# Tuning a nanobody against a cupin domain-containing protein

The starting design is a 126-residue nanobody that meets its target, a cupin domain-containing protein from Actinomycetes, with all three binding loops, chiefly CDR3.

Target sequence: MPEDNKDGVVMDRCVNAHEVELNPLPLLEHDILAGRPMAAAKILGECGGTEVGVWTLTTGAVRDVEADEVFVVLAGDATVRFQTGESIELAPGAVVRLHEGERTEWEVRSALRKVYVAVG

Starting binder: EVQLVESGGGLVQPGGSLRLSCAASGRTLSDLRTAWFRQAPGQEREFVAGIRPVSGSTLYADSVRGRFTNSRDNSKNTLYLQMNSLRAEDTAVYYCAAAHPGRGGNIRNGAFMHYWGQGTLVTVSS

Co-folded model of the target and the binder:
């Protein structure tokens, strides 16, 4: 086959997002603002050009540049601050819309776990 | 540290073919979003082709669809771009790029790429 193309969603039909084993994501030293946060994630699959996955960030503070995404918080306690001055408090059940290119700072007080759907 | 090294560029006549390679070290390519970009003189770098890590789905810019085929050989940790039916407008420096999975980001947008190769020049000329 001239291209390695697969249609539709490529993931298990059902997974428990609380229990998915995640792989460490490196954080660049200059993106760490406080503490010793650790990030991890697992891509579960894709749907319609979007990436579906689970992401975690432990206690600490980081800066980031966001993708075009929606996420739902499964666990944790954190504040995300936008370069515009807006901030959002994160707790289980929060559903948040992020736009590509937004500059953010994440202050995590209790390890954050989210399911995200993002343009991948 | 992920390192990417392109090879296979050169001079080719219109209608000809070339196969570019991108050898990776430091991390398995199947764990990364990977893509080819190109930059012609005086122009911005543009997306050419990409591979999503989990699904293995391939994407192509409209200008190359049907002529270029990207692929990945995991045993050699190498990304390939087979370029057929080459045209003068395909002349550019071609770059392979990679990004960490699980951060989101548009694979077509070079601003989300974390690692870049040095580039390999493709010249399509009579």
């Amino acid at each position: 086959m001239p291209e390695d193309n697969k249609d539709g969603v490529v993931m298990d039909r059902c997974v428990n997002a609380h229990e998915v084993e995640l792989n460490p994501l490196p954080l660049l030293e200059h993106d760490i603002l406080a503490g010793r946060p650790m990030a991890a994630a697992k891509i579960l699959g894709e749907c319609g050009g979007t990436e579906v996955g689970v992401w975690t960030l432990t206690t600490g503070a980081v800066r980031d540049v966001e993708a075009d995404e929606v996420f739902v918080v499964l666990a944790g306690d954190a504040t995300v601050r936008f370069q515009t001055g807006e901030s959002i408090e994160l707790a289980p059940g929060a559903v948040v819309r992020l736009h590509e290119g937004e500059r953010t700072e994440w202050e995590v007080r209790s390890a954050l776990r989210k399911v995200y759907v993002a343009v991948g | 540290e992920v390192q990417l090294v392109e090879s296979g560029g050169g001079l080719v006549q219109p209608g000809g073919s070339l196969r570019l390679s991108c050898a990776a070290s430091g991390r398995t390519l199947s764990d990364l979003r990977t893509a080819w970009f190109r930059q012609a003189p005086g122009q911005e770098r543009e997306f050419v082709a990409g591979i999503r890590p989990v699904s293995g789905s391939t994407l192509y810019a409209d200008s190359v669809r049907g002529r270029f085929t990207n692929s990945r050989d995991n045993s050699k940790n190498t990304l390939y771009l087979q370029m057929n039916s080459l045209r003068a407008e395909d002349t550019a420096v071609y770059y392979c790029a990679a990004a960490h999975p699980g951060r989101g980001g548009n694979i077509r947008n070079g601003a989300f790429m974390h690692y870049w190769g040095q580039g390999t020049l493709v010249t399509v000329s009579s």

Numbering runs sequentially along each chain, without an antibody scheme. In the binder's CDR1, R33 forms a salt bridge with target E51. In CDR2, V54 rests on target I43 and S55 hydrogen-bonds to target E46. CDR3 stretches from target L25 and P26, across E66, A67 and E100, to the terminal V119 and G120.

All structures and binding outcomes here come from predicting and scoring complexes, without measurement. Each step substitutes binder residues in the working design, the best so far.

## Step 1

Problem: R33 pairs with target E51, S55 and N109 hydrogen-bond to target E46 and E100 respectively, and G56 has no stable partner. What does R33N + S55N + G56L + N109E do?

Solution: Predicted affinity decreases sharply, and the binder cannot be placed reliably. Losing a positive charge and adding a negative one probably suits this acidic surface poorly, though no substitution is isolated.

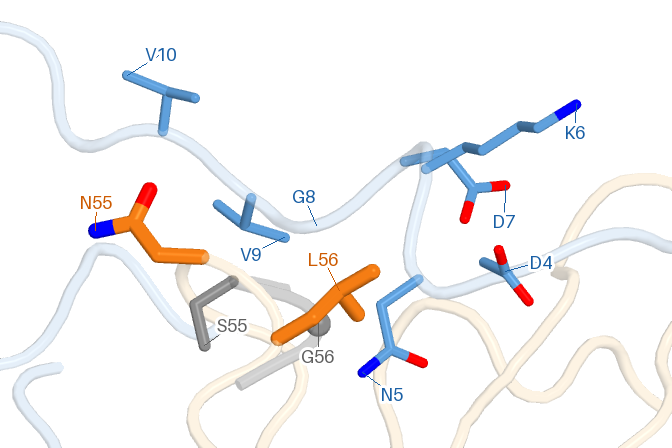
S55N + G56L beside target D4 to V10, with old side chains gray, new ones orange and target residues blue. Each close-up shows one of several predicted models, with close polar atoms joined by dashes; the discussion ignores those that don't recur across predictions.

## Step 2

Problem: I107 lies against target G120, and their backbones share a hydrogen bond. How does I107Q fare?

Solution: It underperforms in silico, with an uncertain pose. Glutamine offers the same backbone, so the lost nonpolar packing is the likelier cause.

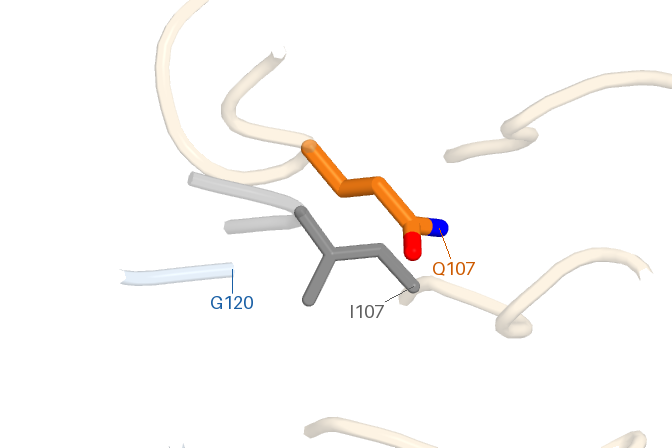
I107Q beside target G120.

## Step 3

Problem: H100 rests on target L25 and P26, while G104 only grazes target E51, A67, A118 and V119. What follows from H100F + G104I?

Solution: The pair is predicted to strengthen binding greatly and enters the working design. F100 keeps the same partners, and I104 settles against target W55 and Y116. The binder shifts, drawing P101 off target I43, while R52, R103 and N106 gain hydrogen bonds to the target backbone. Better burial of nonpolar surface is plausible, but the credit cannot be divided.

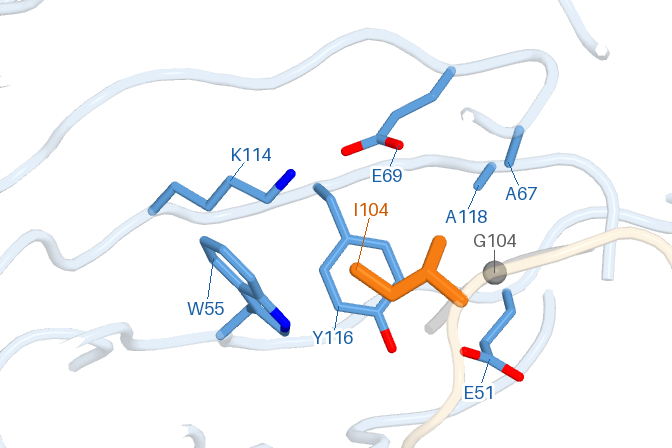
G104I among target W55, Y116 and their neighbours.

## Step 4

Problem: R103 bonds to target D64 and V65, G105 and I107 lie near the target's terminus, and F112 covers target V65 to A67 and E100. What does R103K + G105L + I107F + F112R bring?

Solution: The variant is far inferior by the score and has no dependable placement. Disturbing both the arginine's bonds and the aromatic packing may be responsible.

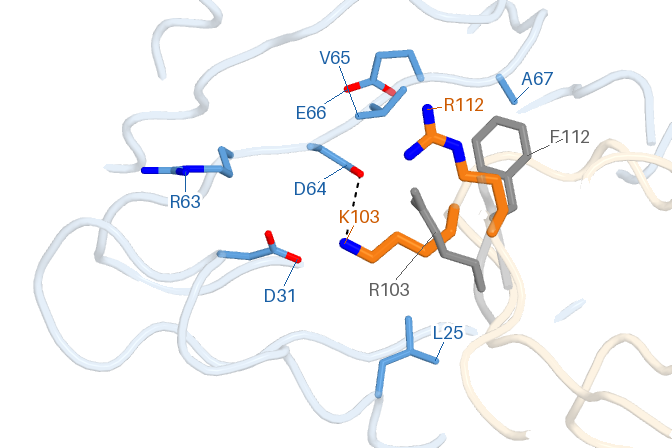
R103K + F112R near target D64, V65, E66 and A67.

## Step 5

Problem: G56 makes no lasting contact with the target. What does G56L do alone?

Solution: It is expected to reduce affinity substantially. L56 merely brushes target N5 and G8. The binder shifts, with S55 pressing on target E46 and R52 losing its bond to target G120. In this sequence, glycine's flexibility may help position the loop.

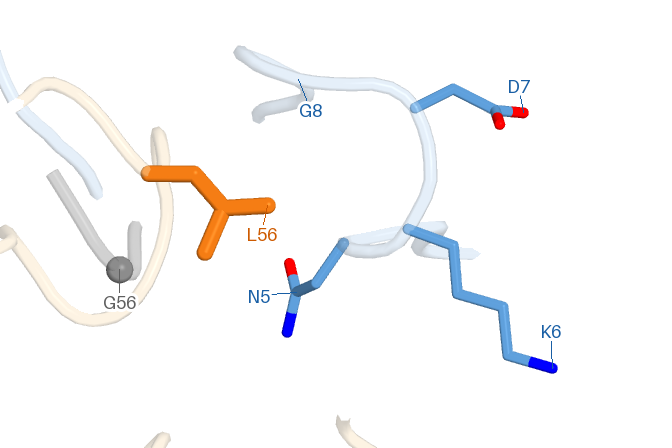
G56L near target N5 to G8.

## Step 6

Problem: R103 forms a salt bridge with target D64 and a hydrogen bond to the backbone of target V65. How does R103K compare?

Solution: Predicted affinity decreases steeply, and no clear pose emerges. Charge alone seems insufficient: arginine's broad guanidinium group can engage neighbouring acceptors in a way lysine's amine may not.

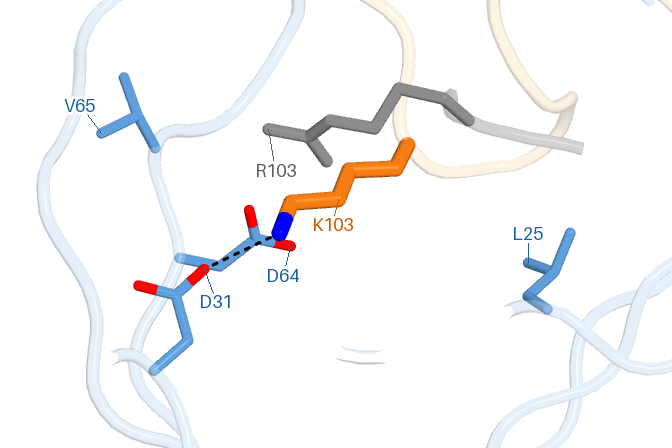
R103K with target L25, D31, D64 and V65.

## Step 7

Problem: S55 hydrogen-bonds to target E46. What is the effect of S55G?

Solution: This substitution is predicted to weaken binding greatly, leaving the binder's position unresolved. Glycine removes the hydroxyl and may also loosen CDR2.

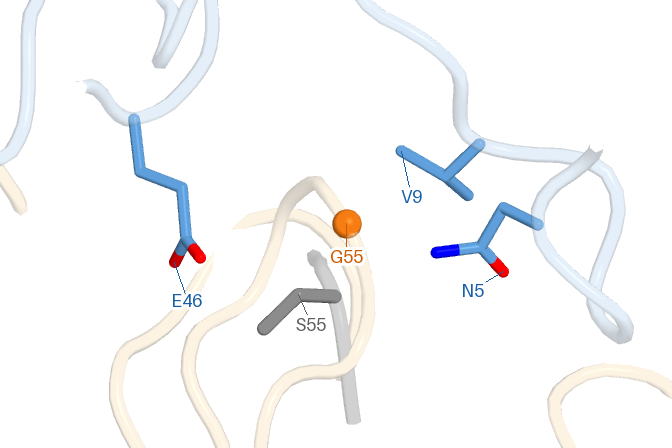
S55G with target N5, V9 and E46.

## Step 8

Problem: R33 pairs with target E51, N109 hydrogen-bonds to target E100, and G56 and A111 lack regular partners. How does R33K + G56L + N109V + A111I fare?

Solution: It outperforms the working design in silico and replaces it. K33 keeps the salt bridge, I111 meets target V65, and P53 now rests on target I43. S55 adds a backbone bond to target E46, while positions 106 and 109 lose their bonds to target E100. Added packing may outweigh those losses. L56 only skims target N5 and K6, which does not explain why it is tolerated now.

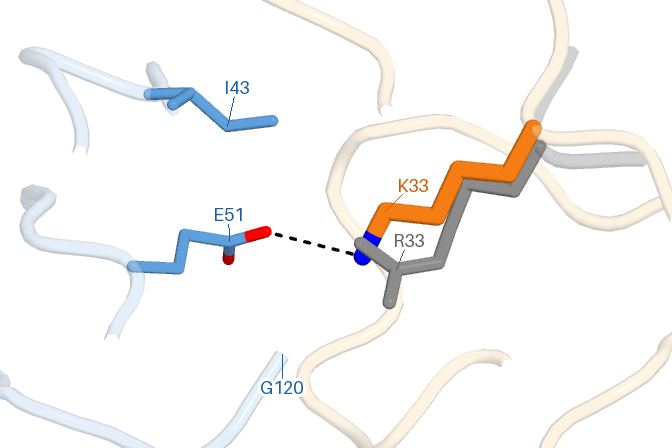
R33K with target I43, E51 and G120.

## Step 9

Problem: I107 rests on target G120, and F112 on target V65 to A67 and E100. What does I107Q + F112K do?

Solution: The pair is expected to reduce affinity greatly, and its placement is unreliable. I107Q is already unfavourable alone in step 2, and lysine may replace a flat ring poorly, even beside acidic residues.

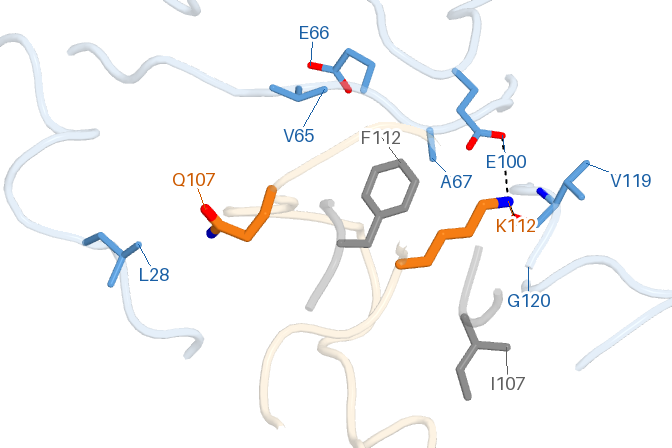
I107Q + F112K near target V65 to A67, E100 and G120.

## Step 10

Problem: V54 nestles against target I43 and E46, while R108 just reaches target G120. What follows from V54I + R108V?

Solution: The result is far inferior by the score, with no settled pose. Crowding at position 54 or the lost positive charge could each be the cause.

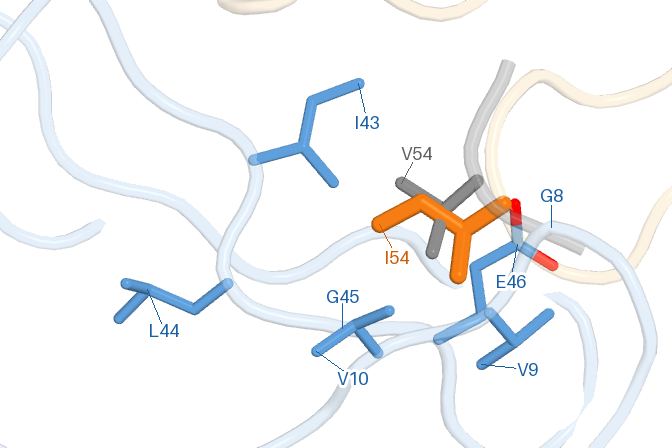
V54I near target G8 to V10 and I43 to E46.

## Step 11

Problem: P53 sits on target I43, F112 covers the patch around target E66, and L56 and P101 make only glancing contacts. How does P53E + L56R + P101I + F112E compare?

Solution: It underperforms badly in silico and cannot be positioned with confidence. The glutamates are suspects, since they put negative charge at packing sites on an acidic target.

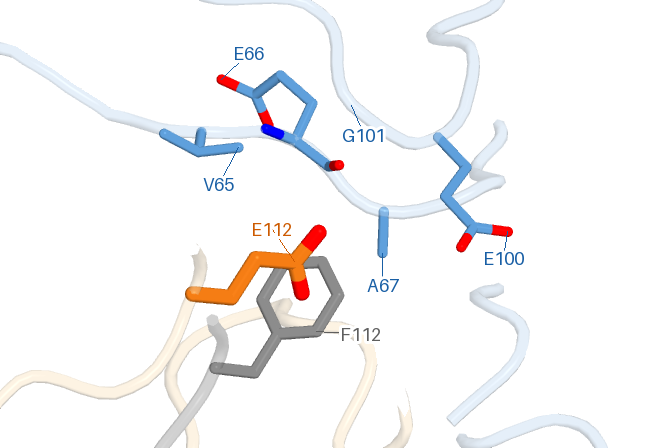
F112E beside target V65 to A67, E100 and G101.

## Step 12

Problem: S57 has no consistent target partner. What does S57T do?

Solution: Predicted affinity is essentially unchanged, so S57 stays. R52 gains a salt bridge with target E46, but T57 also has no partner, which probably explains why its extra methyl group matters little.

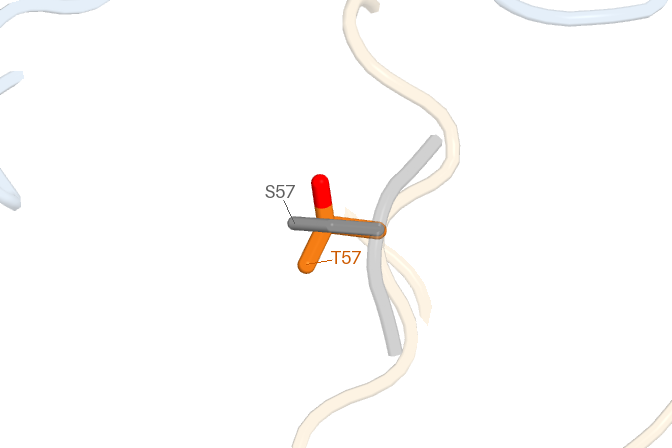
S57T, with no target residue close enough to draw.

## Step 13

Problem: P53 rests on target I43, S55 bonds to target E46, and P101 and G102 touch the target lightly. What comes of P53N + S55F + P101V + G102E?

Solution: The variant is about level by the score and is not adopted. F55 lies on target V9 and bonds backbone to backbone with target G8. E102 hydrogen-bonds to target N23 and contacts target L25 and A41. Packing at position 53 fades, and K33 loses its salt bridge as R52 gains one. Gains and losses appear to cancel.

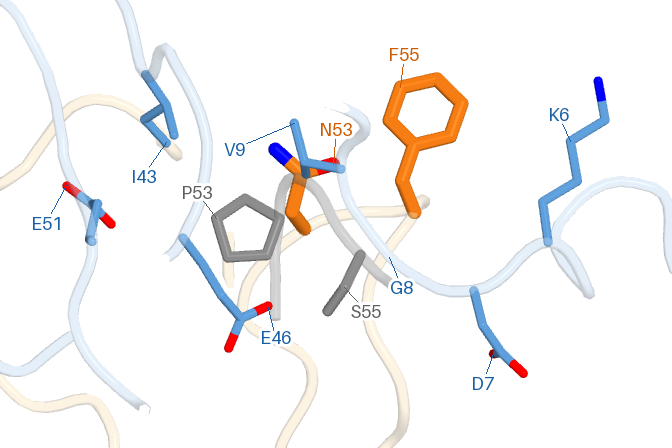
P53N + S55F near target G8, V9, I43 and E46.

## Step 14

Problem: F100 covers target L25 and P26, while G102 grazes target L25, A41 and W55. How does F100W + G102I fare?

Solution: It is predicted to weaken binding markedly. I102 packs broadly, including on target L25, A41 and W55, but W100 retains only target P26. The binder shifts and, despite new salt bridges elsewhere, S55 loses its backbone bond to target E46. The combined bulk may displace the loops.

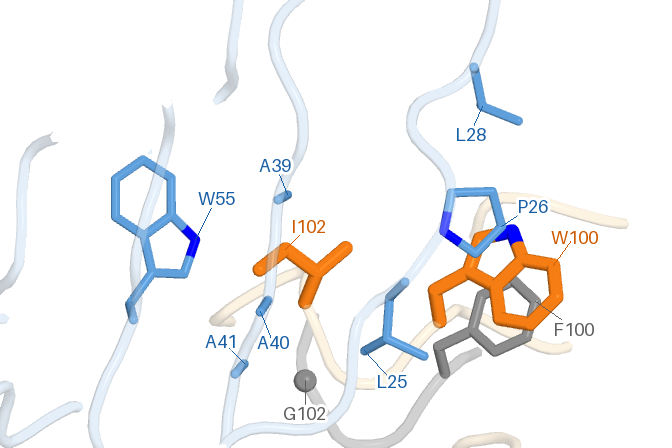
F100W + G102I near target L25, P26, A39 to A41 and W55.

## Step 15

Problem: P101 lightly touches target I43 and E51. What is the effect of P101L?

Solution: Predicted affinity increases, and L101 joins the working design. It still only brushes target I43, while R108 gains a hydrogen bond to the backbone of target G120 and I107 stops packing there. Leucine's own contacts do not explain the gain; removing proline's constraint may let CDR3 settle differently.

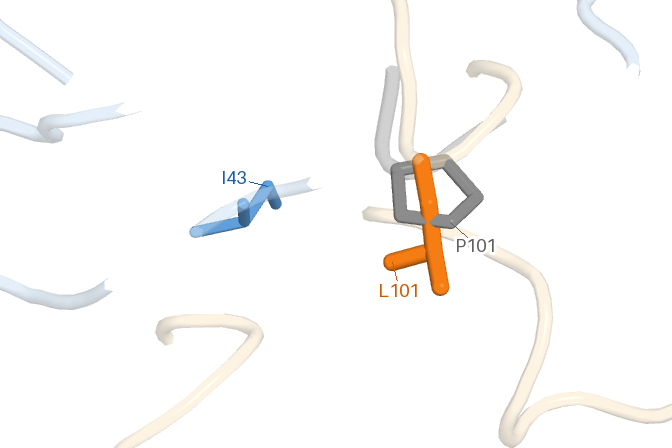
P101L beside target I43.

## Step 16

Problem: P53 contacts target I43, S55 target E46, F100 target L25 and P26, and I104 target W55 and Y116. What does P53L + S55Y + F100N + I104L do?

Solution: The set is expected to reduce affinity severely and yields no trustworthy pose. Polar asparagine probably suits the leucine and proline patch poorly, but any of the substitutions could contribute.

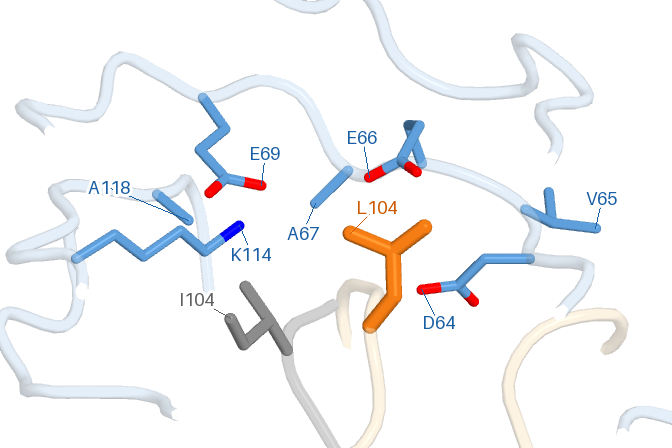
I104L, laid onto the working design's pose, near target D64 to A67, E69, K114 and A118.

## Step 17

Problem: S55 bonds to target E46 through side chain and backbone, and I104 sits against target W55 and Y116. How does S55N + I104L compare?

Solution: It underperforms by a wide margin in silico. N55 still bonds to target E46, though no longer through its backbone, and L104 loses target W55. K33, V54 and R103 also lose polar contacts. Exact shape seems to matter at one or both positions.

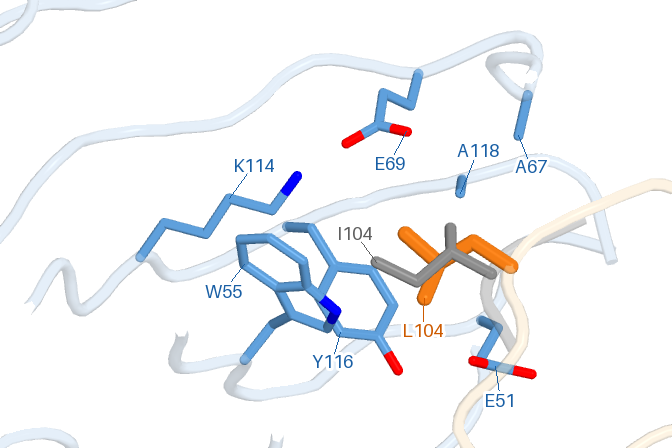
I104L among target W55, Y116 and their neighbours.

## What this target wants

The best design comes from step 15 and carries R33K + G56L + H100F + P101L + G104I + N109V + A111I. It is far superior to the start by the score, with a confidently predicted interface.

Final binder: EVQLVESGGGLVQPGGSLRLSCAASGRTLSDLKTAWFRQAPGQEREFVAGIRPVSLSTLYADSVRGRFTNSRDNSKNTLYLQMNSLRAEDTAVYYCAAAFLGRIGNIRVGIFMHYWGQGTLVTVSS

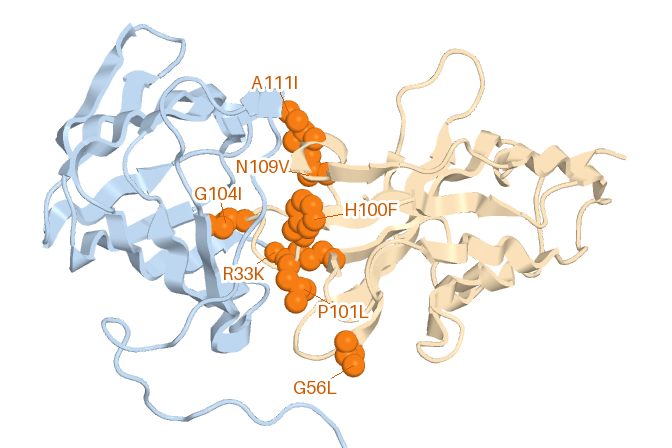
The whole final complex, with the target pale blue, the binder pale orange and side chains that differ from the start as orange spheres.

The predictions favor nonpolar packing from CDR3: phenylalanine at 100 on target L25 and P26, isoleucine at 104 on target W55 and Y116, isoleucine at 111 on target V65, and phenylalanine at 112 over target V65 to A67 and E100. These preferences rest on grouped substitutions, whereas leucine at 101 is favored on its own.

They also favor polar partners for the target's acidic residues: arginine at 103 for target D64, a positive side chain at 33 for target E51, and serine at 55 for target E46. Compact P53 and V54 cover target I43, while N106 and R108 hold the target's terminal backbone.

The predictions disfavor lysine at 103, glycine at 55 and glutamine at 107, along with combinations that put charge at 112, leucine at 104, or extra bulk at both 100 and 102. Similar side chains are not reliably interchangeable here, and, as G56L shows, a substitution that fares poorly alone can still be part of a favored set.